The starting design is an 82-residue minibinder that lays its first and third helices against a largely helical face of its target, the exodeoxyribonuclease 7 small subunit from Cyanobacteriota.

Target sequence: MPRGKSNPSKDWSYEEKVGEIEKIISRIETGELDLQQVFTEFATAVDFLHECEQFLLQKQQQVDLLIEKLEDD

Starting design: MSEEERERRLKRFIVELVRNLLRIVLRAIETGSEDAEEEALDVIADLKRKYGVTDEEAQEAADFIVREALEILRRLRERLSQ

Co-folded model of the target and the binder:
């Protein structure tokens, strides 16, 4: 029996992405990367930061709508 | 003086810049710090002085890094003020 929905990735883990950003910072701090690699890691971290930013904005909007709904009654 | 020394100095500047800016942005996302943009500007200026990086070198090597970080911080500040 198939167990689930087609894809649970809608809950896309905020903590997982923060962890990915922190791993990028740690790799950069080791000094092992050449400059091109540092830029590549930075661009990846920026992409993850954009995702985190959008996730938090979306959650804030959901809470705002819920509060508005409750007060309307 | 040597080209190798200049490249090493510039790499140290970039590594510390990326590290500090990513941590500032991440903290601002998590805590909503209203002063994060000013902190980032201060760090940029301090690191340029620390490593003797000219304005021309910073523009050529770090413009992308600085702009991406400051754009995120500016958007976060605008949201907090609403």
């Amino acid at each position: 029996m198939p167990r689930g929905k087609s894809n649970p990735s809608k809950d896309w883990s905020y903590e997982e992405k923060v962890g990915e950003i922190e791993k990028i910072i740690s790799r950069i701090e080791t000094g092992e990367l050449d400059l091109q690699q540092v830029f590549t890691e930075f661009a990846t971290a920026v992409d993850f930061l954009h995702e985190c930013e959008q996730f938090l904005l979306q959650k804030q909007q959901q809470v705002d709508l819920l509060i508005e709904k409750l007060e309307d009654d | 003086m040597s080209e190798e020394e200049r490249e090493r100095r510039l790499k140290r500047f970039i590594v510390e810049l990326v590290r500090n800016l990513l941590r500032i942005v991440l903290r601002a996302i998590e805590t909503g710090s209203e002063d994060a943009e000013e902190e980032a500007l201060d760090v940029i200026a301090d690191l340029k002085r620390k490593y003797g990086v000219t304005d021309e070198e910073a523009q050529e090597a770090a413009d992308f890094i600085v702009r991406e970080a400051l754009e995120i911080l500016r958007r976060l500040r605008e949201r907090l003020s609403q």

Every structure and outcome here is computed, and only experiments could confirm them.

On the binder's first helix, I14, V15, V18, L22, V25, L26 and I29 meet a hydrophobic strip of the target, while R19 and R23 form salt bridges with target E29. On the third helix, F64 and I65 rest against target F42, and R75 and R79 pair with target E53. Each mutant changes the binder and is compared with the baseline, the best design so far, from which it is made.

What happens when L26F puts a ring in place of the leucine touching target V18, I21 and L49? Computed binding goes down. The phenylalanine reaches target Y14 but leaves I21, and binder R23 loses its salt bridge, suggesting that the added bulk shifts the helices.

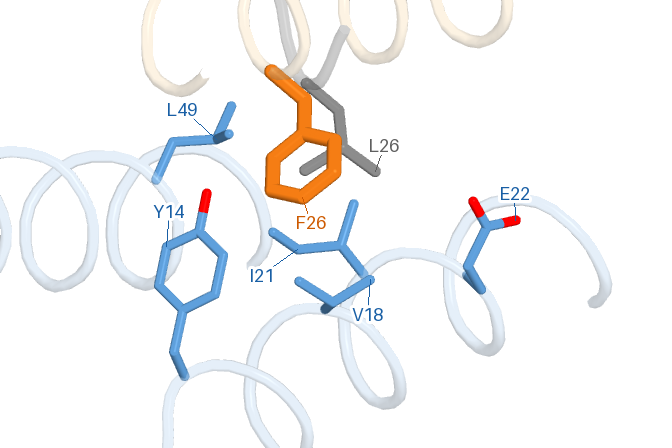
L26F, with the old side chain gray, the new one orange, and target Y14, V18, I21, E22 and L49 blue. In every panel, a dashed line is a polar contact in that particular model; a bond that most other predictions lack is treated as absent in the text.

How does L26K fare, with a flexible, charged side chain at that same hydrophobic spot? It underperforms in silico. Lysine forms a salt bridge with target E22 but gives up the leucine's contacts, apparently a poor trade for this longer side chain.

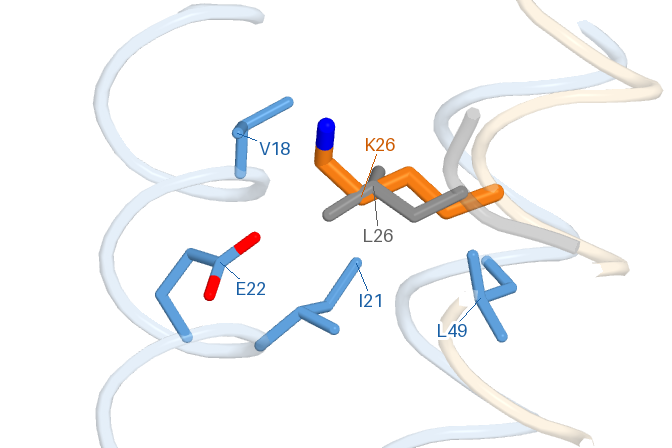
L26K beside target V18, I21, E22 and L49.

Binder V18 leans on target F42, so what does trimming it with V18A do? Computed binding goes up, and this mutant becomes the baseline. Alanine still touches target F42 and also meets I28; a smaller side chain may let the helix settle closer.

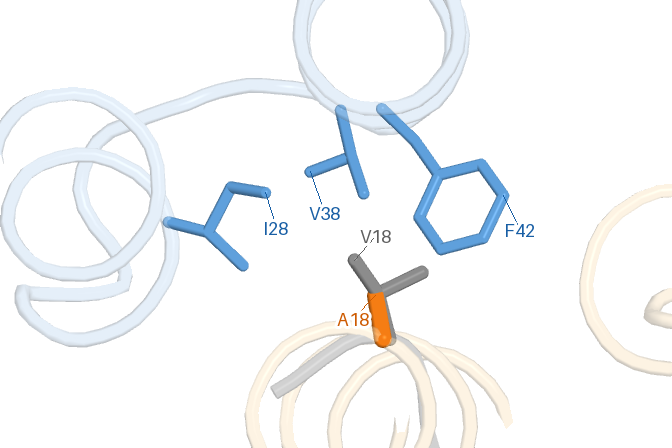
V18A with target I28, V38 and F42.

What if A18Y replaces that alanine while V15K replaces a valine touching target I28? Computed binding falls sharply. No reliable bound arrangement emerges, so there are no contacts to interpret, but tyrosine plausibly overfills a space that suits alanine better than valine.

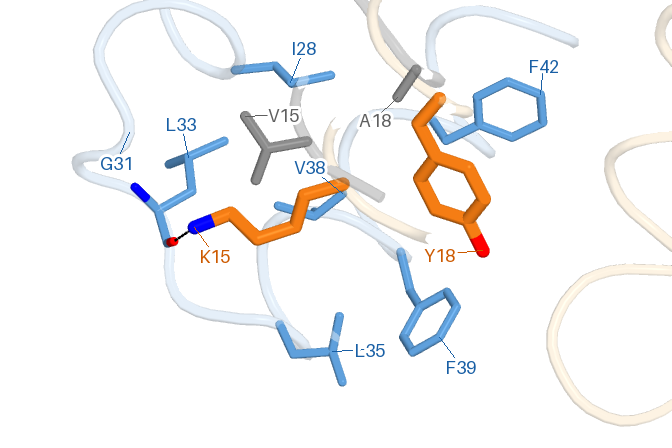
A18Y and V15K near target I28, L35, V38, F39 and F42.

And if V15K is paired with R79F, at an arginine resting on target L57? Computed binding is about level, and the baseline stays. Lysine hydrogen-bonds to the backbone of target G31 and touches V38, while phenylalanine meets target L57 and Q60. Since lysine is tolerated here, tyrosine is the likelier cause of the previous drop.

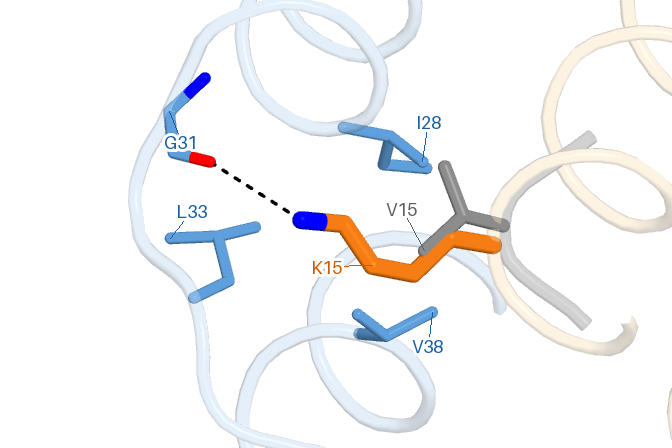
V15K with target I28, G31, L33 and V38.

Binder R23 contacts target I25 and E29, binder I65 contacts target F39 and F42, and binder Q82 has no lasting partner. What do R23K, I65T and Q82N do together? They are predicted to destabilize the complex. Lysine preserves the arginine's contacts and asparagine stays free, but threonine loses target F39, and binder A18 loses target I28. Thinner hydrophobic cover at position 65 is a plausible cause, though it is not isolated.

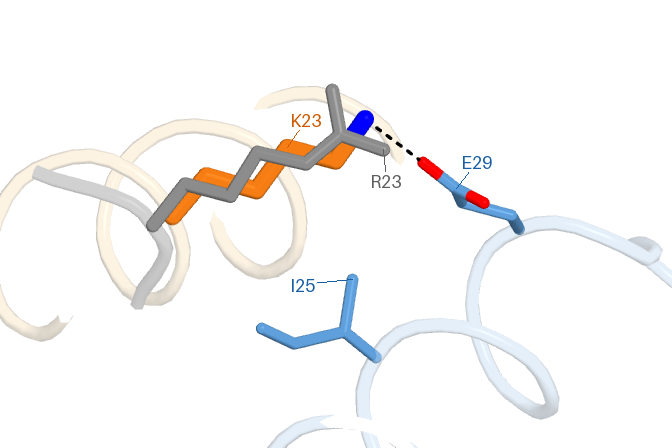
R23K beside target I25 and E29.

What about E30Q, at a glutamate grazing target Y14 and V18, with F64Y, at a ring against target F42 and A43? This mutant outperforms the baseline in silico, and both changes carry forward. Glutamine remains peripheral, while tyrosine adds target F39. Broader aromatic contact or the removal of a charge could be responsible.

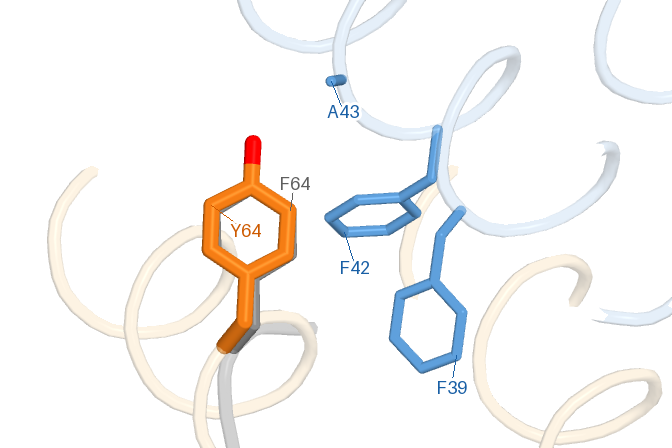
F64Y with target F39, F42 and A43.

Suppose Y64L removes that ring, V15D replaces the valine on target I28, and R23T replaces the arginine on target I25 and E29. Where does that leave things? The mutant roughly ties in silico and is not kept. All three new side chains only skim the target, while binder E68 gains contact with target F42. The contacts do not explain why so little is lost.

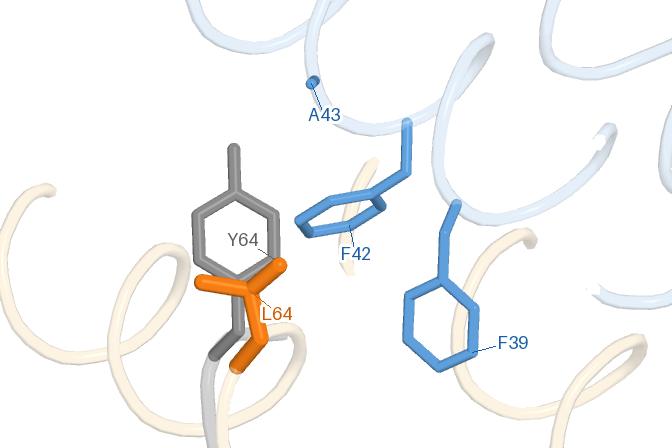
Y64L near target F39, F42 and A43.

What follows from L76V, which shortens a leucine touching target E53? Computed binding hardly moves, so leucine stays. Valine makes no lasting contact, suggesting that this one contributes little here.

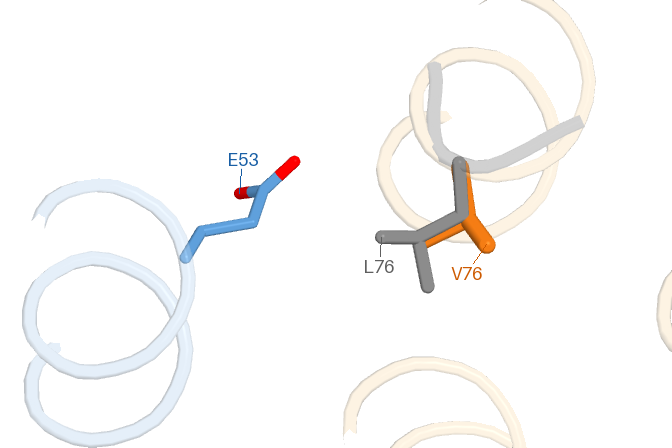
L76V beside target E53.

Binder L22 nestles among target I25, F42 and A45, whereas binder Q30 only brushes target Y14 and V18, and binder A61 brushes target F39. How do L22F, Q30E and A61L fare? They are predicted to destabilize the complex greatly. Phenylalanine leaves target F42 and spreads to I21, V46 and L49; glutamate hydrogen-bonds to target Y14, and leucine reaches target L35. Meanwhile binder R23 loses its partners and binder I14 loses target F39. Added bulk probably displaces the first helix, though no single change can be blamed.

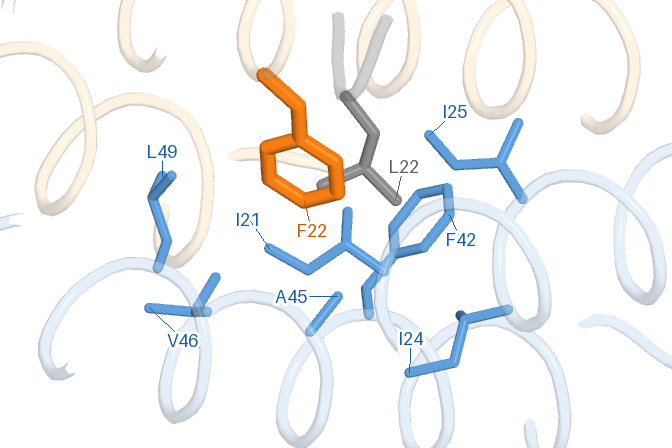
L22F among target I21, I25, F42, A45, V46 and L49.

What comes of R19A, I72V and L76V, which shorten side chains touching target E29, L49 and E53, respectively? The trio is predicted to stabilize the complex and becomes the baseline. Binder A19 and V76 retain their partners, and V72 shifts to target H50. Binder E68 gains target F42 and binder R79 gains target L56, although binder R75 loses its salt bridge and binder Y64 leaves target A43. Smaller side chains may seat the helices better. L76V alone was neutral, which points to the other changes or the combination.

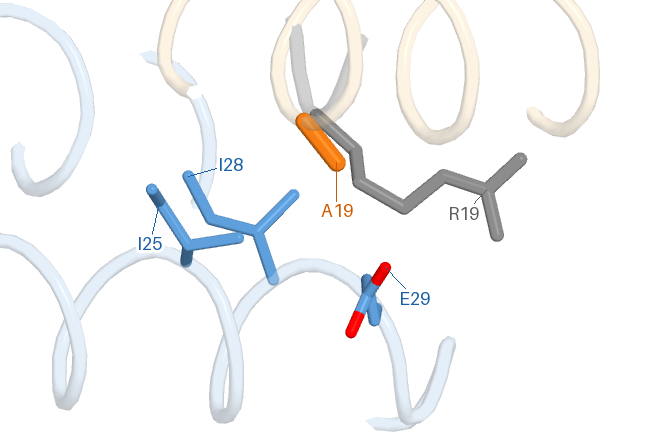
R19A with target I25, I28 and E29.

Binder R23 still lies against target I25 and pairs with E29, so what does R23P do? Computed binding plunges, and the model cannot place the binder reliably. Proline lacks the backbone amide hydrogen that a helix needs. Because threonine was tolerated here in an earlier combination, a distorted helix is a likelier cause than the missing salt bridge.

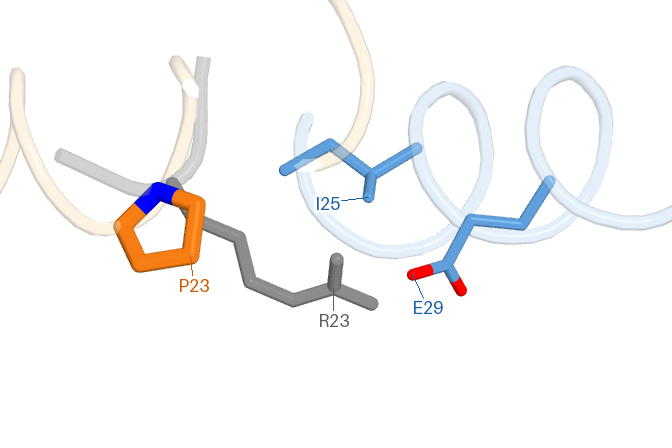
R23P laid onto the earlier design's pose, with target I25 and E29.

What if that arginine is changed by R23G, alongside V25E at a valine on target L49 and A61W at an alanine grazing target F39? The mutant underperforms in silico. Glycine scarcely reaches target I25, glutamate stays against target L49, and tryptophan finds target L35, while binder I14 and Y64 both lose target F39. A looser helix, a charge against a hydrophobic surface and crowding could each contribute.

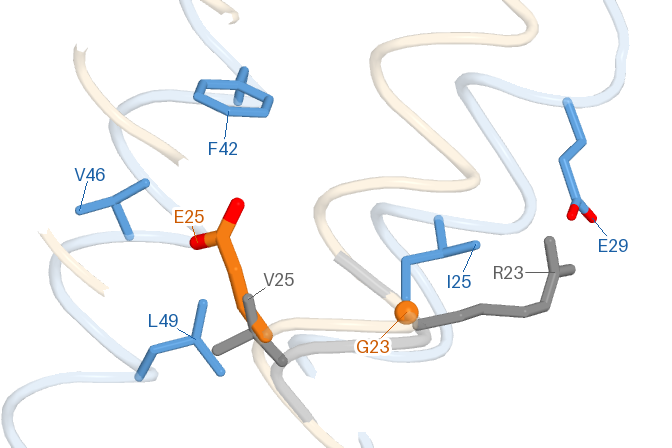
V25E and R23G with target I25, E29, F42, V46 and L49.

How does the complex respond to V15L, at the valine on target I28, and Q30I, at the glutamine skimming target Y14 and V18? Its predicted stability is about the same, and neither change is kept. Leucine adds target G31 and V38, while isoleucine stays marginal. Both positions seem permissive.

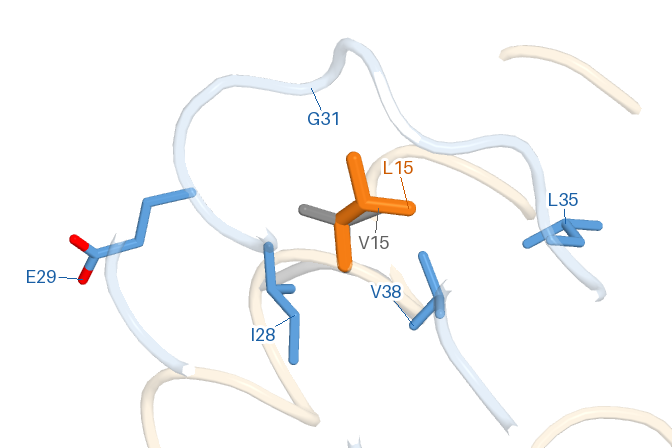
V15L near target I28, G31 and V38.

What does I65Y do where isoleucine meets target F39 and F42? Computed binding holds steady, leaving the baseline in place. Tyrosine touches target V38 and F42, and binder I14 loses target F39, so gains and losses may cancel.

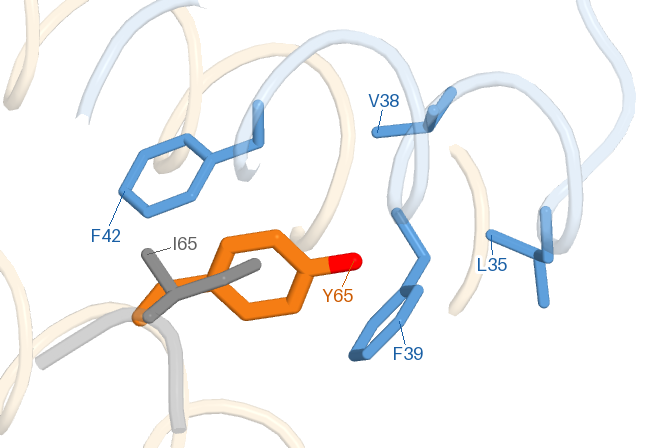
I65Y with target L35, V38, F39 and F42.

Binder Q30 skims target Y14 and V18, binder E34 sits in a loop without a steady partner, and binder R75 touches target H50. What is the effect of Q30L, E34L and R75E? The mutant about matches the baseline in silico and is set aside. Binder L30 now rests on target Y14 and V18, binder L34 remains free, and binder E75 hydrogen-bonds to target H50. Binder I29 loses target E53, perhaps offsetting the gains.

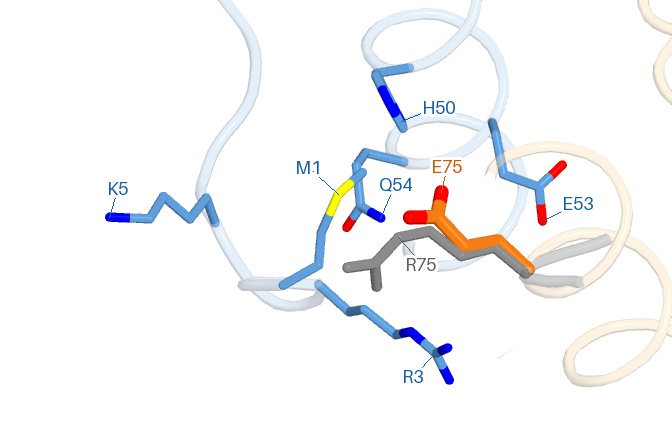
R75E near target H50, E53 and Q54.

What happens when I29N puts an amide in place of the isoleucine on target L49 and E53? Computed binding is essentially unchanged, and isoleucine stays. Asparagine hydrogen-bonds to target Y14 and E53, which may repay the lost hydrophobic contact.

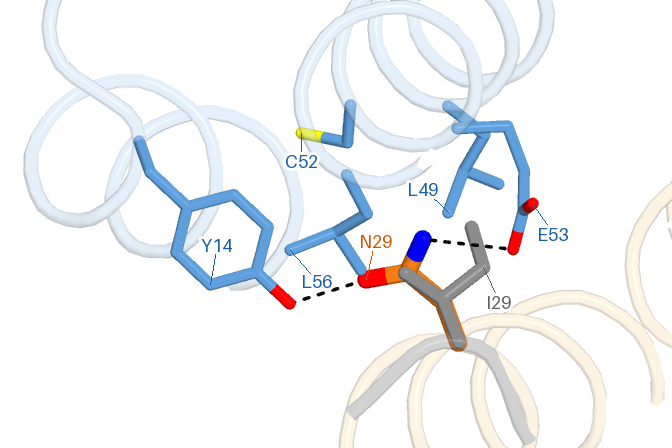
I29N with target Y14, L49 and E53.

And how do L26N and I65M fare, replacing the leucine on target V18, I21 and L49 and the isoleucine on target F39 and F42? They leave predicted stability about level and are not adopted. Methionine keeps the isoleucine's partners, asparagine keeps only target L49, and binder A18 regains target I28. Given the phenylalanine and lysine results, position 26 may be more sensitive to size than to polarity.

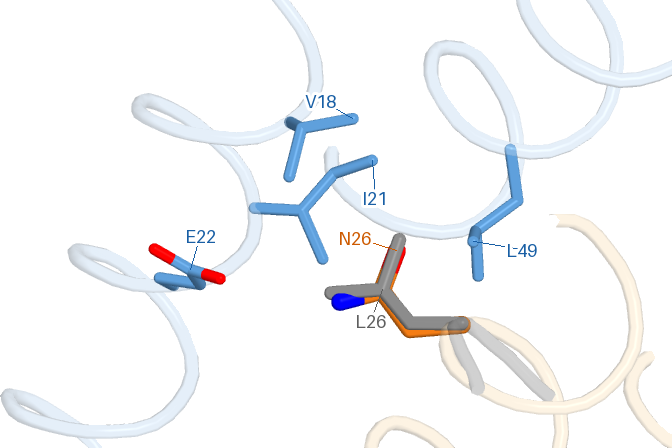
L26N beside target V18, I21, E22 and L49.

The best design overall carries V18A, R19A, E30Q, F64Y, I72V and L76V. It far outperforms the start in silico, and its interface is predicted with confidence.

Final design: MSEEERERRLKRFIVELAANLLRIVLRAIQTGSEDAEEEALDVIADLKRKYGVTDEEAQEAADYIVREALEVLRRVRERLSQ

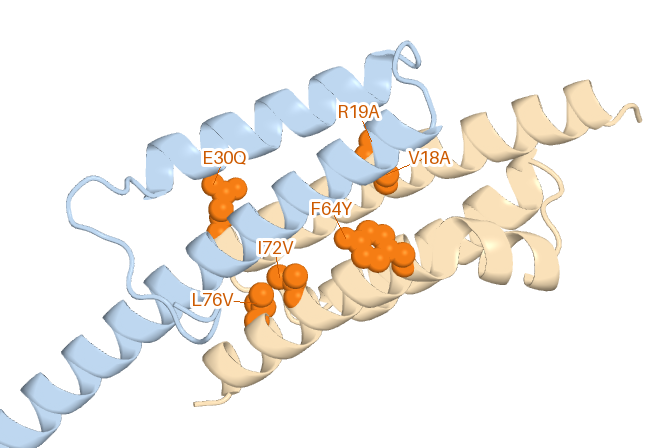
The final complex, with the target pale blue, the binder pale orange, and side chains that differ from the start as orange spheres.

What, then, does this target want? The predictions favor an unbroken first helix with modestly sized hydrophobic side chains: binder I14 against target L35 and F39, binder L22 against target I25, F42 and A45, and binder V25 and L26 against target L49. The clearest preference is for a small residue, alanine, at binder position 18. Binder R23 supplies a salt bridge to target E29, though it appears replaceable.

On the third helix, the predictions favor covering target F39 and F42 with sizeable, mostly nonpolar side chains, such as binder Y64 and I65, while binder R79 pairs with target E53. Short side chains at binder positions 19, 72 and 76 are favored as a group, and positions 15, 29 and 30 accept varied chemistry.

In the binder, the predictions argue against proline at 23 and phenylalanine or lysine at 26. Less directly, since these changes came in combinations, they disfavor bulk at 18, 22 or 61, glycine at 23, glutamate at 25 and threonine at 65. A close fit of both helices appears to matter more than extra contacts.